Shaping a nanobody against a SHOCT domain-containing protein

The target was a SHOCT domain-containing protein from Coelosphaeriaceae, or possibly one domain of it: MKVERPNAPELTPEEQKELERLKGIIESAIADGVISNSEYDNIRNTALEKNPSPELLYQELELYRQLVTEKVRKGVLIAENFE

The starting binder was a nanobody of 126 residues: DVQLVESGGGLVQAGGSLRLSCAASGFTLSDYLMYWGRQAPGKGREWVSGIFAEDGRAAYASSVKGRFTISRDNAKNTLYLQMNNLKPEDTALYYCVKNKYRAGEEPSDDGNYYYWGQGTQVTVSS

Computed backbone of the complex, before any changes:
């Protein structure tokens, strides 16, 4: 469920590009239906590597939740760690 | 009632083969993402292989890829794991694992996502 944040700041064009870059990395990692521990680590490191603003970080975390966490819950993506 | 009954485990020498079976009842096996998991002595549970509901595509942990083959027989409602070229590090209790929900179904709670069978022991001696 998406949380409504009516006063959230807009991302800059550079931040929007970083979000799309992370999205591509996540989509590539889940393409075979499995997300490994090393792919998780790569995604986390990529999300943090350019010291994102609080708003960019929030949107990166939401992207991960929608593309990965929700799909694992729905049984359409395998997480290598059962926990 | 959902039941998962594993069989086919045993003692085998390194390099040998075993075929595990999981007889499923109470649900249609092909509607669910199904797994084999294992637990070695003193270690946590480890994902071994999975088979997706819709297309039957298989996925494998890197440690078993090329040696193990997951398959299913929908007419018998049975999941299989063919294990070849077994190694002592494959020694574990092997579990058939069912996703709680049908593939793509919205979860109705935040509880445990998995049903686990009782397991079948595989012991590989050198």
């Amino acid at each position: 469920m998406k949380v409504e944040r009516p006063n959230a700041p807009e991302l800059t064009p550079e931040e929007q590009k970083e979000l799309e870059r992370l999205k591509g990395i996540i989509e590539s990692a889940i393409a075979d239906g499995v997300i490994s521990n090393s792919e998780y680590d790569n995604i986390r490191n990529t999300a943090l590597e350019k010291n994102p603003s609080p708003e960019l970080l929030y949107q990166e975390l939401e992207l991960y939740r929608q593309l990965v966490t929700e799909k694992v819950r729905k049984g359409v993506l395998i997480a290598e760690n059962f926990e | 009632d959902v039941q998962l009954v594993e069989s086919g485990g045993g003692l085998v020498q390194a390099g040998g083969s075993l075929r595990l079976s999981c007889a499923a009842s109470g649900f249609t096996l092909s509607d669910y993402l199904m797994y084999w998991g294992r637990q070695a002595p003193g270690k946590g549970r480890e994902w071994v292989s999975g088979i997706f509901a819709e297309d039957g595509r298989a996925a494998y942990a890197s440690s078993v890829k090329g040696r193990f083959t997951i398959s299913r027989d929908n007419a018998k409602n049975t999941l299989y794991l063919q294990m070849n070229n077994l190694k002592p590090e494959d020694t574990a209790l092997y579990y058939c694992v069912k996703n709680k929900y049908r593939a793509g179904e919205e979860p109705s709670d935040d509880g445990n996502y998995y049903y686990w069978g009782q397991g079948t022991q595989v012991t590989v001696s050198s």

The site considered here comprised the target's loop residues Asp32, Gly33 and Val34, the helical residues Val72, Arg73 and Lys74, and a loop stretch running from Gly75 to Glu83. Nanobody residues are numbered sequentially along the chain, and its three variable loops are called CDR1, CDR2 and CDR3. All structures and binding outcomes came from computed predictions, and none was measured. The starting design could not be placed on the target with confidence.

The first candidate modeled was L33N+A58K, and it appeared to impair binding. It made a hydrophobic CDR1 residue polar and added a positive charge to CDR2. With no reliable pose before or after, contacts could not explain the decline, and the starting design was kept.

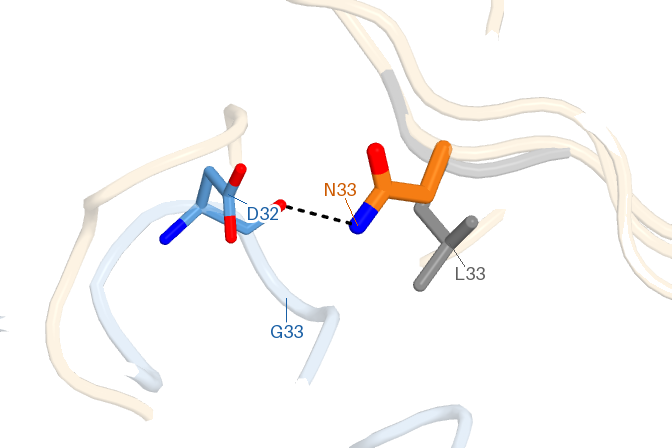
L33N near target Asp32 and Gly33, with the old binder laid onto the new pose, the old side chain gray, the new one orange and target residues blue. Only one of the repeated predictions is pictured each time, with dashes for its possible hydrogen bonds; the text counts only contacts that most of the models share.

Next came R57F, which was predicted to hurt binding. This CDR2 mutation traded a flexible, charged hydrogen-bond donor for an aromatic ring. The placement of the nanobody remained uncertain, and the mutation was dropped.

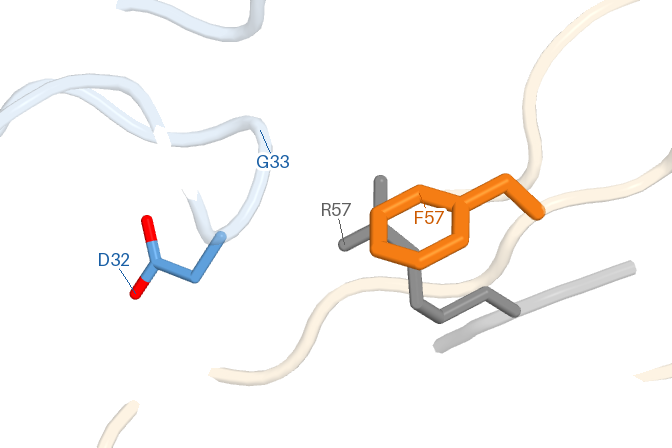
R57F with target Asp32 and Gly33.

With L33N alone in place, predicted binding fell. The polar amide was therefore unfavorable even without A58K. A hydrophobic side chain may have suited this CDR1 position better, although there was no dependable complex in which to check.

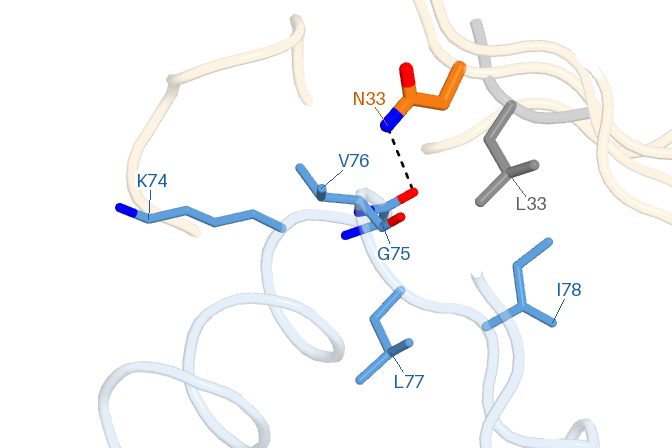
L33N with target Lys74 through Ile78.

The computed effect of G50D+R102P+D110Q was to weaken binding. This candidate put an acid in place of a CDR2 glycine, removed two charges from CDR3 and constrained that loop with proline. No trustworthy pose emerged, and the three effects could not be separated.

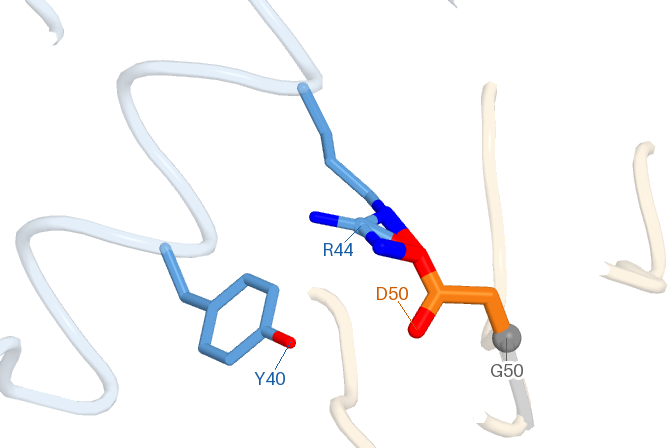
G50D near target Tyr40 and Arg44, with the old binder laid onto the new pose.

After L33I+Y101K+Y114F, the binder showed a loss in predicted affinity relative to the starting design. The mutations moved the side-chain branch at position 33, replaced one CDR3 ring with a charged chain and stripped the hydroxyl from another. The binding geometry was still unresolved and offered no explanation.

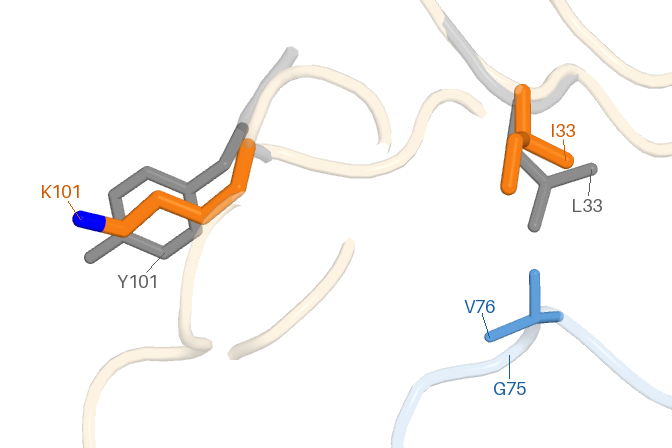
L33I and Y101K near target Gly75 and Val76, with the old binder laid onto the new pose.

When Y35W+F52T was modeled, it appeared to impair binding. It enlarged an aromatic residue in CDR1 and exchanged one in CDR2 for a small polar residue. Neither change could be tied to a contact, because the nanobody again lacked a credible position on the target.

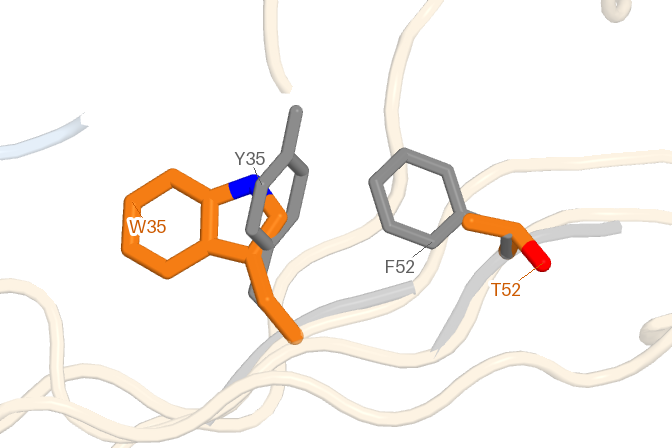
Y35W and F52T, with the old binder laid onto the new pose and no target residue close enough to draw.

The next candidate, G50K+R102L+Y113V, was predicted to hurt binding. CDR2 gained a long, positive side chain, while CDR3 lost a charge and an aromatic ring. Both charges had now been tried at position 50 without benefit, but only alongside other mutations and without a reliable pose.

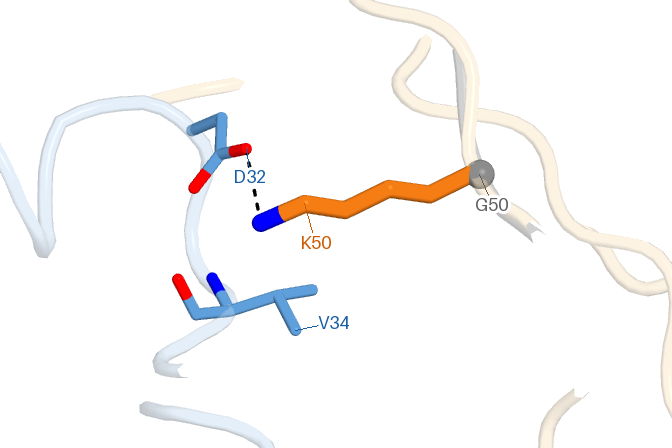
G50K near target Asp32 and Val34, with the old binder laid onto the new pose.

With L33N+E54D+N99Q in place, modeled binding fell. Shortening an acid in CDR2 and lengthening an amide in CDR3 did not rescue L33N or settle the pose. The starting sequence remained the best design so far.

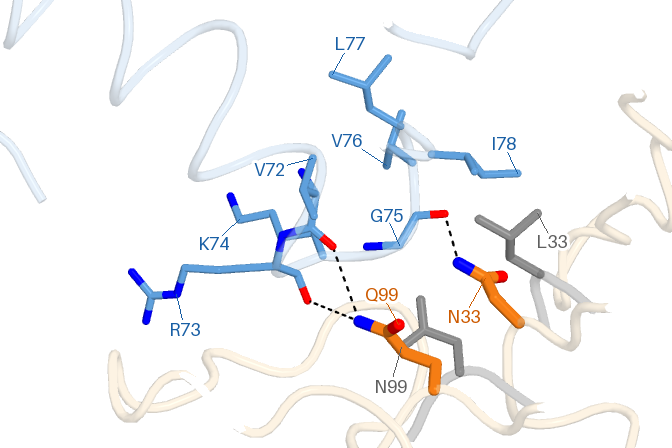
L33N and N99Q with target Val72 through Ile78.

What G104D did to predicted binding was strengthen it, and this candidate became the best design so far. The nanobody now had a defined pose, yet its new Asp104 in CDR3 made no consistent contact with the target. Contacts at that position thus did not explain the gain. Glycine allows a backbone unusual freedom, so replacing it may have biased CDR3 toward a shape that fitted the site.

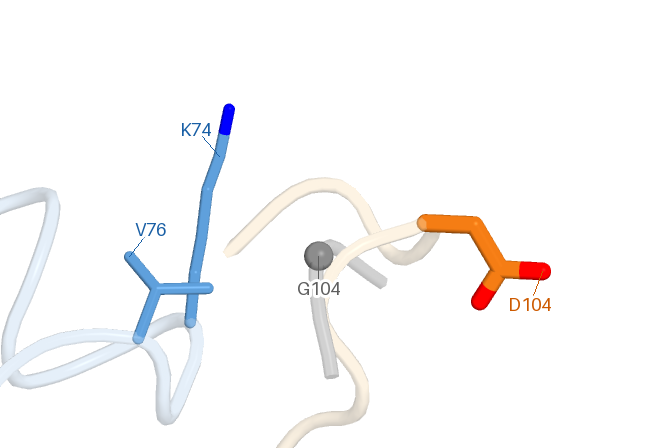
G104D with target Lys74 and Val76.

After F52W+V97M+A103W, the binder showed a large loss in predicted affinity relative to the best design so far. Binder Phe52 had rested against target Gly33, Val76 and Ile78, bridging two segments of the site. In CDR3, Val97 had grazed target Phe82, and Ala103 had formed a backbone-to-backbone hydrogen bond with target Lys74. All three replacements were larger, and the pose was no longer reliable. Crowding was a plausible cause, though it could not be assigned to one position.

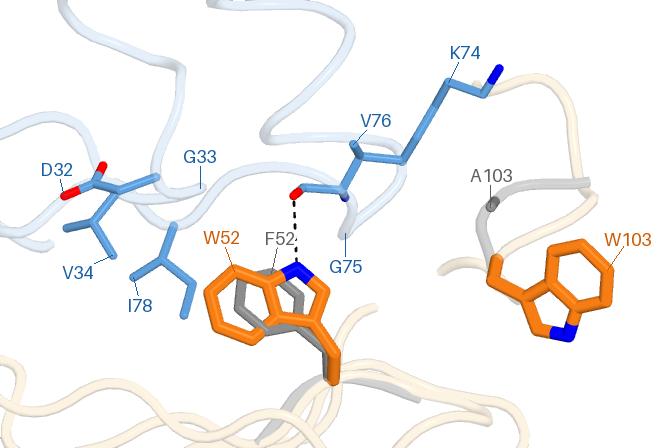
F52W and A103W with target Asp32 through Val34, Lys74 through Val76, and Ile78.

Modeling L33P+E105N+Y113V suggested severely impaired binding. Binder Leu33 had lain against target Gly75 and Ile78, Tyr113 had covered target Val72 and Arg73, and Glu105 had only brushed target Lys74. With the mutations, the complex could no longer be placed confidently. Proline and valine have less reach than the residues they replaced, so the candidate may have given up two packing surfaces at once.

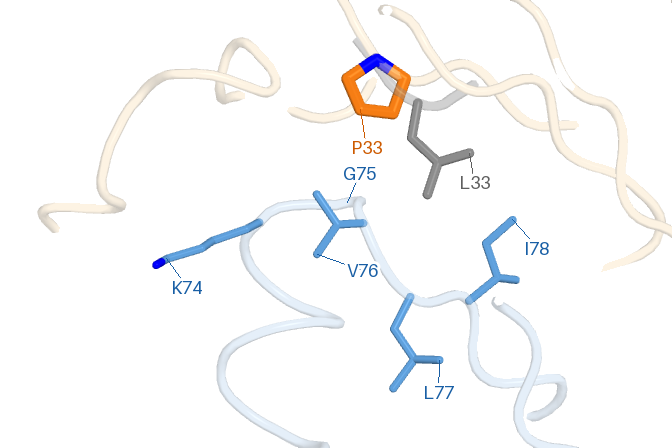
L33P with target Lys74 through Ile78.

Then came Y35H+V97Y, which was predicted to help binding and was carried forward. Binder Tyr35 had contacted target Ile78 and Phe82, whereas the smaller His35 kept only Ile78. Tyr97 packed against Phe82, which valine had scarcely reached, and framework Arg45 also met that ring. Binder Asn99 shifted its hydrogen bond from the backbone of target Arg73 to that of Val72. Shrinking one side chain while enlarging another may have seated Phe82 better, but neither mutation was tested alone.

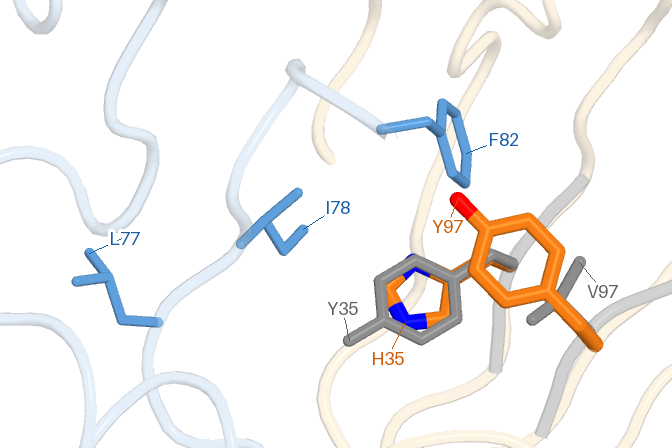
Y35H and V97Y with target Leu77, Ile78 and Phe82.

With F52L+R57V+A103S in place, predicted binding fell sharply, and no dependable pose remained. The candidate removed the Phe52 ring that had spanned target Gly33, Val76 and Ile78. It also removed binder Arg57, whose hydrogen bond to the backbone of target Asp32 a valine side chain could not supply. Serine could in principle have kept the backbone bond from Ala103 to target Lys74, so the two CDR2 mutations were the likelier causes.

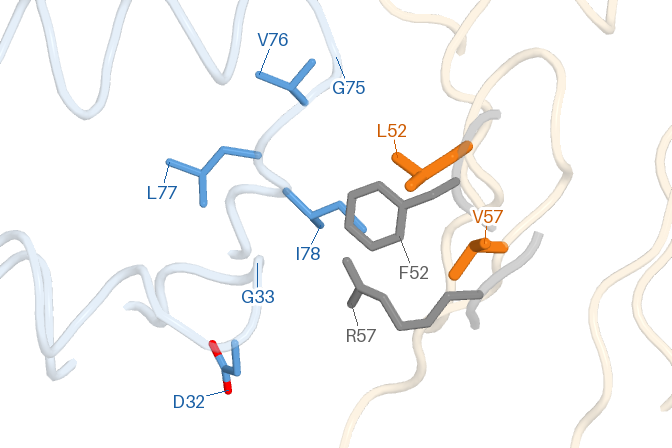
F52L and R57V with target Asp32, Gly33 and Gly75 through Ile78.

The computed effect of N99G+D109E was to weaken binding greatly. Binder Asn99 had hydrogen-bonded to the backbone of target Val72 and lain against Gly75, while Asp109 had made only marginal contact with target Arg73. The new candidate had no convincing pose. Glycine removed the amide and may also have loosened CDR3, making it the more obvious suspect, although the longer acid at position 109 could not be cleared.

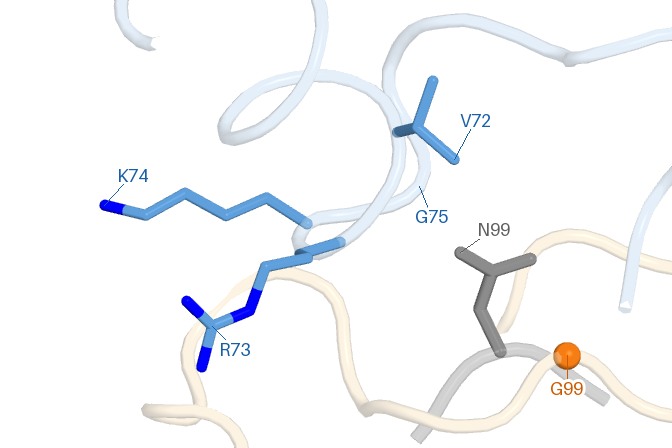
N99G with target Val72 through Gly75.

After Y97V+A103S+Y114L, the binder showed a gain in predicted affinity over the best design so far and took its place. Binder Tyr114 had only skimmed target Val72, but Leu114 packed against target Phe82. The restored Val97 maintained contact with Phe82, His35 gained it and Arg45 lost it. Ser103 preserved the backbone bond to target Lys74. A better hydrophobic fit around Phe82 may have driven the gain, though no single mutation could be credited. Evidently position 97 did not need a ring in this setting.

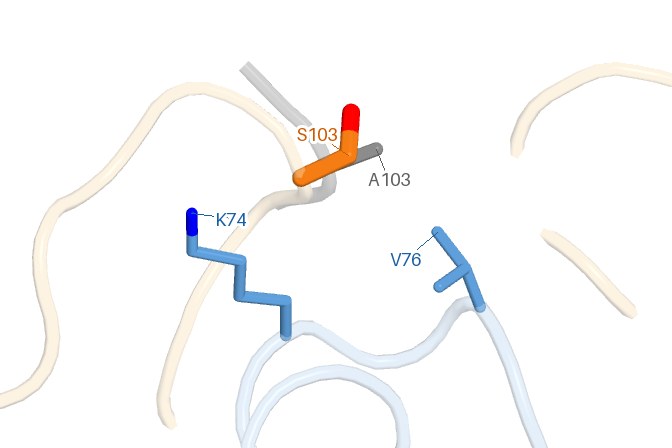
A103S with target Lys74 and Val76.

When F52L was modeled alone, it appeared to impair binding severely and was discarded. Binder Leu52 still reached target Ile78 but lost the contacts that phenylalanine had made with Gly33 and Val76. Hydrophobicity alone was therefore insufficient, and the broad, flat ring was probably needed to span both segments. This mutation could also have accounted for much of the decline seen with F52L+R57V+A103S.

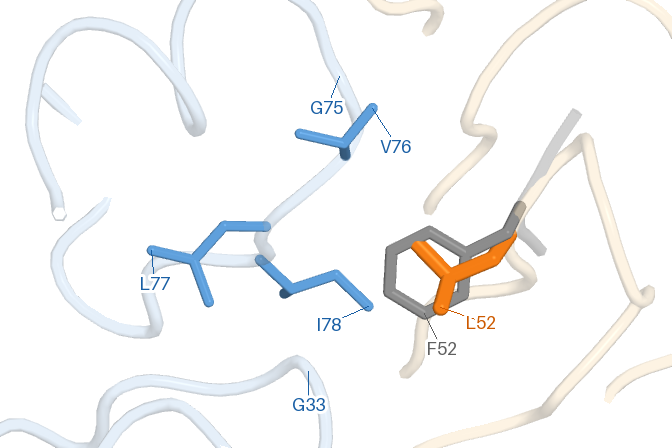
F52L with target Gly33 and Gly75 through Ile78.

The best design overall carried Y35H+A103S+G104D+Y114L, with position 97 back at its original valine. Its predicted binding was far better than that of the starting design, although the modeled interface was only moderately confident.

Its sequence was: DVQLVESGGGLVQAGGSLRLSCAASGFTLSDYLMHWGRQAPGKGREWVSGIFAEDGRAAYASSVKGRFTISRDNAKNTLYLQMNNLKPEDTALYYCVKNKYRSDEEPSDDGNYLYWGQGTQVTVSS

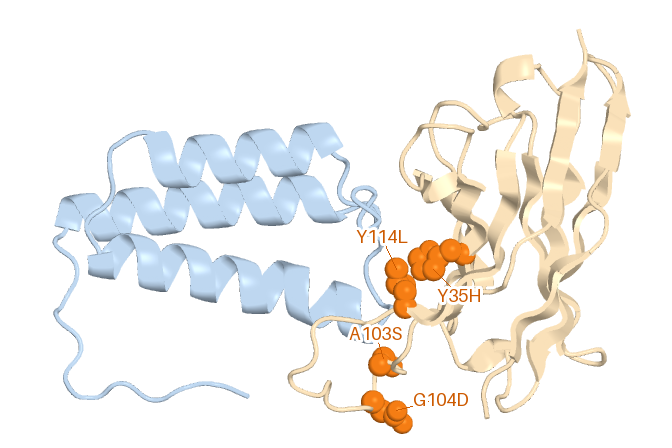
The whole final complex, with the target pale blue, the binder pale orange and side chains that differ from the start shown as orange spheres.

For this target, the predictions favored hydrophobic and aromatic cover over Ile78 and Phe82. Binder His35, Val97 and Leu114 gathered around Phe82 together with framework Trp47 and Trp116. Leu33, His35 and Trp47 covered target Ile78, with Leu33 also meeting Gly75 and Trp47 meeting Val34. The clearest side-chain preference was for phenylalanine at binder position 52, across target Gly33, Val76 and Ile78.

Around this core, the models favored polar partners for the target's backbone and its basic residues. Binder Arg57 bonded to the backbone of Asp32, Asn99 to that of Val72 and Arg73, and the main chain of Ser103 to that of Lys74. Binder Glu106 formed a salt bridge with target Lys74, the backbones of Ser108 and Asp110 bonded to target Arg73, and Pro107 and Tyr113 packed along the same helical segment. Aspartate was preferred to glycine at binder position 104 despite making no steady contact.

The predictions disfavored leucine at binder position 52, asparagine at 33 and phenylalanine at 57, each tested alone, the latter two before a pose was established. Less certainly, because the mutations came in groups, they argued against tryptophan at 52 or 103 and against cutting back Asn99 or Tyr113. Overall they favored side chains sized to fit the nonpolar patch, with a CDR3 able to hydrogen-bond along target Val72 to Lys74.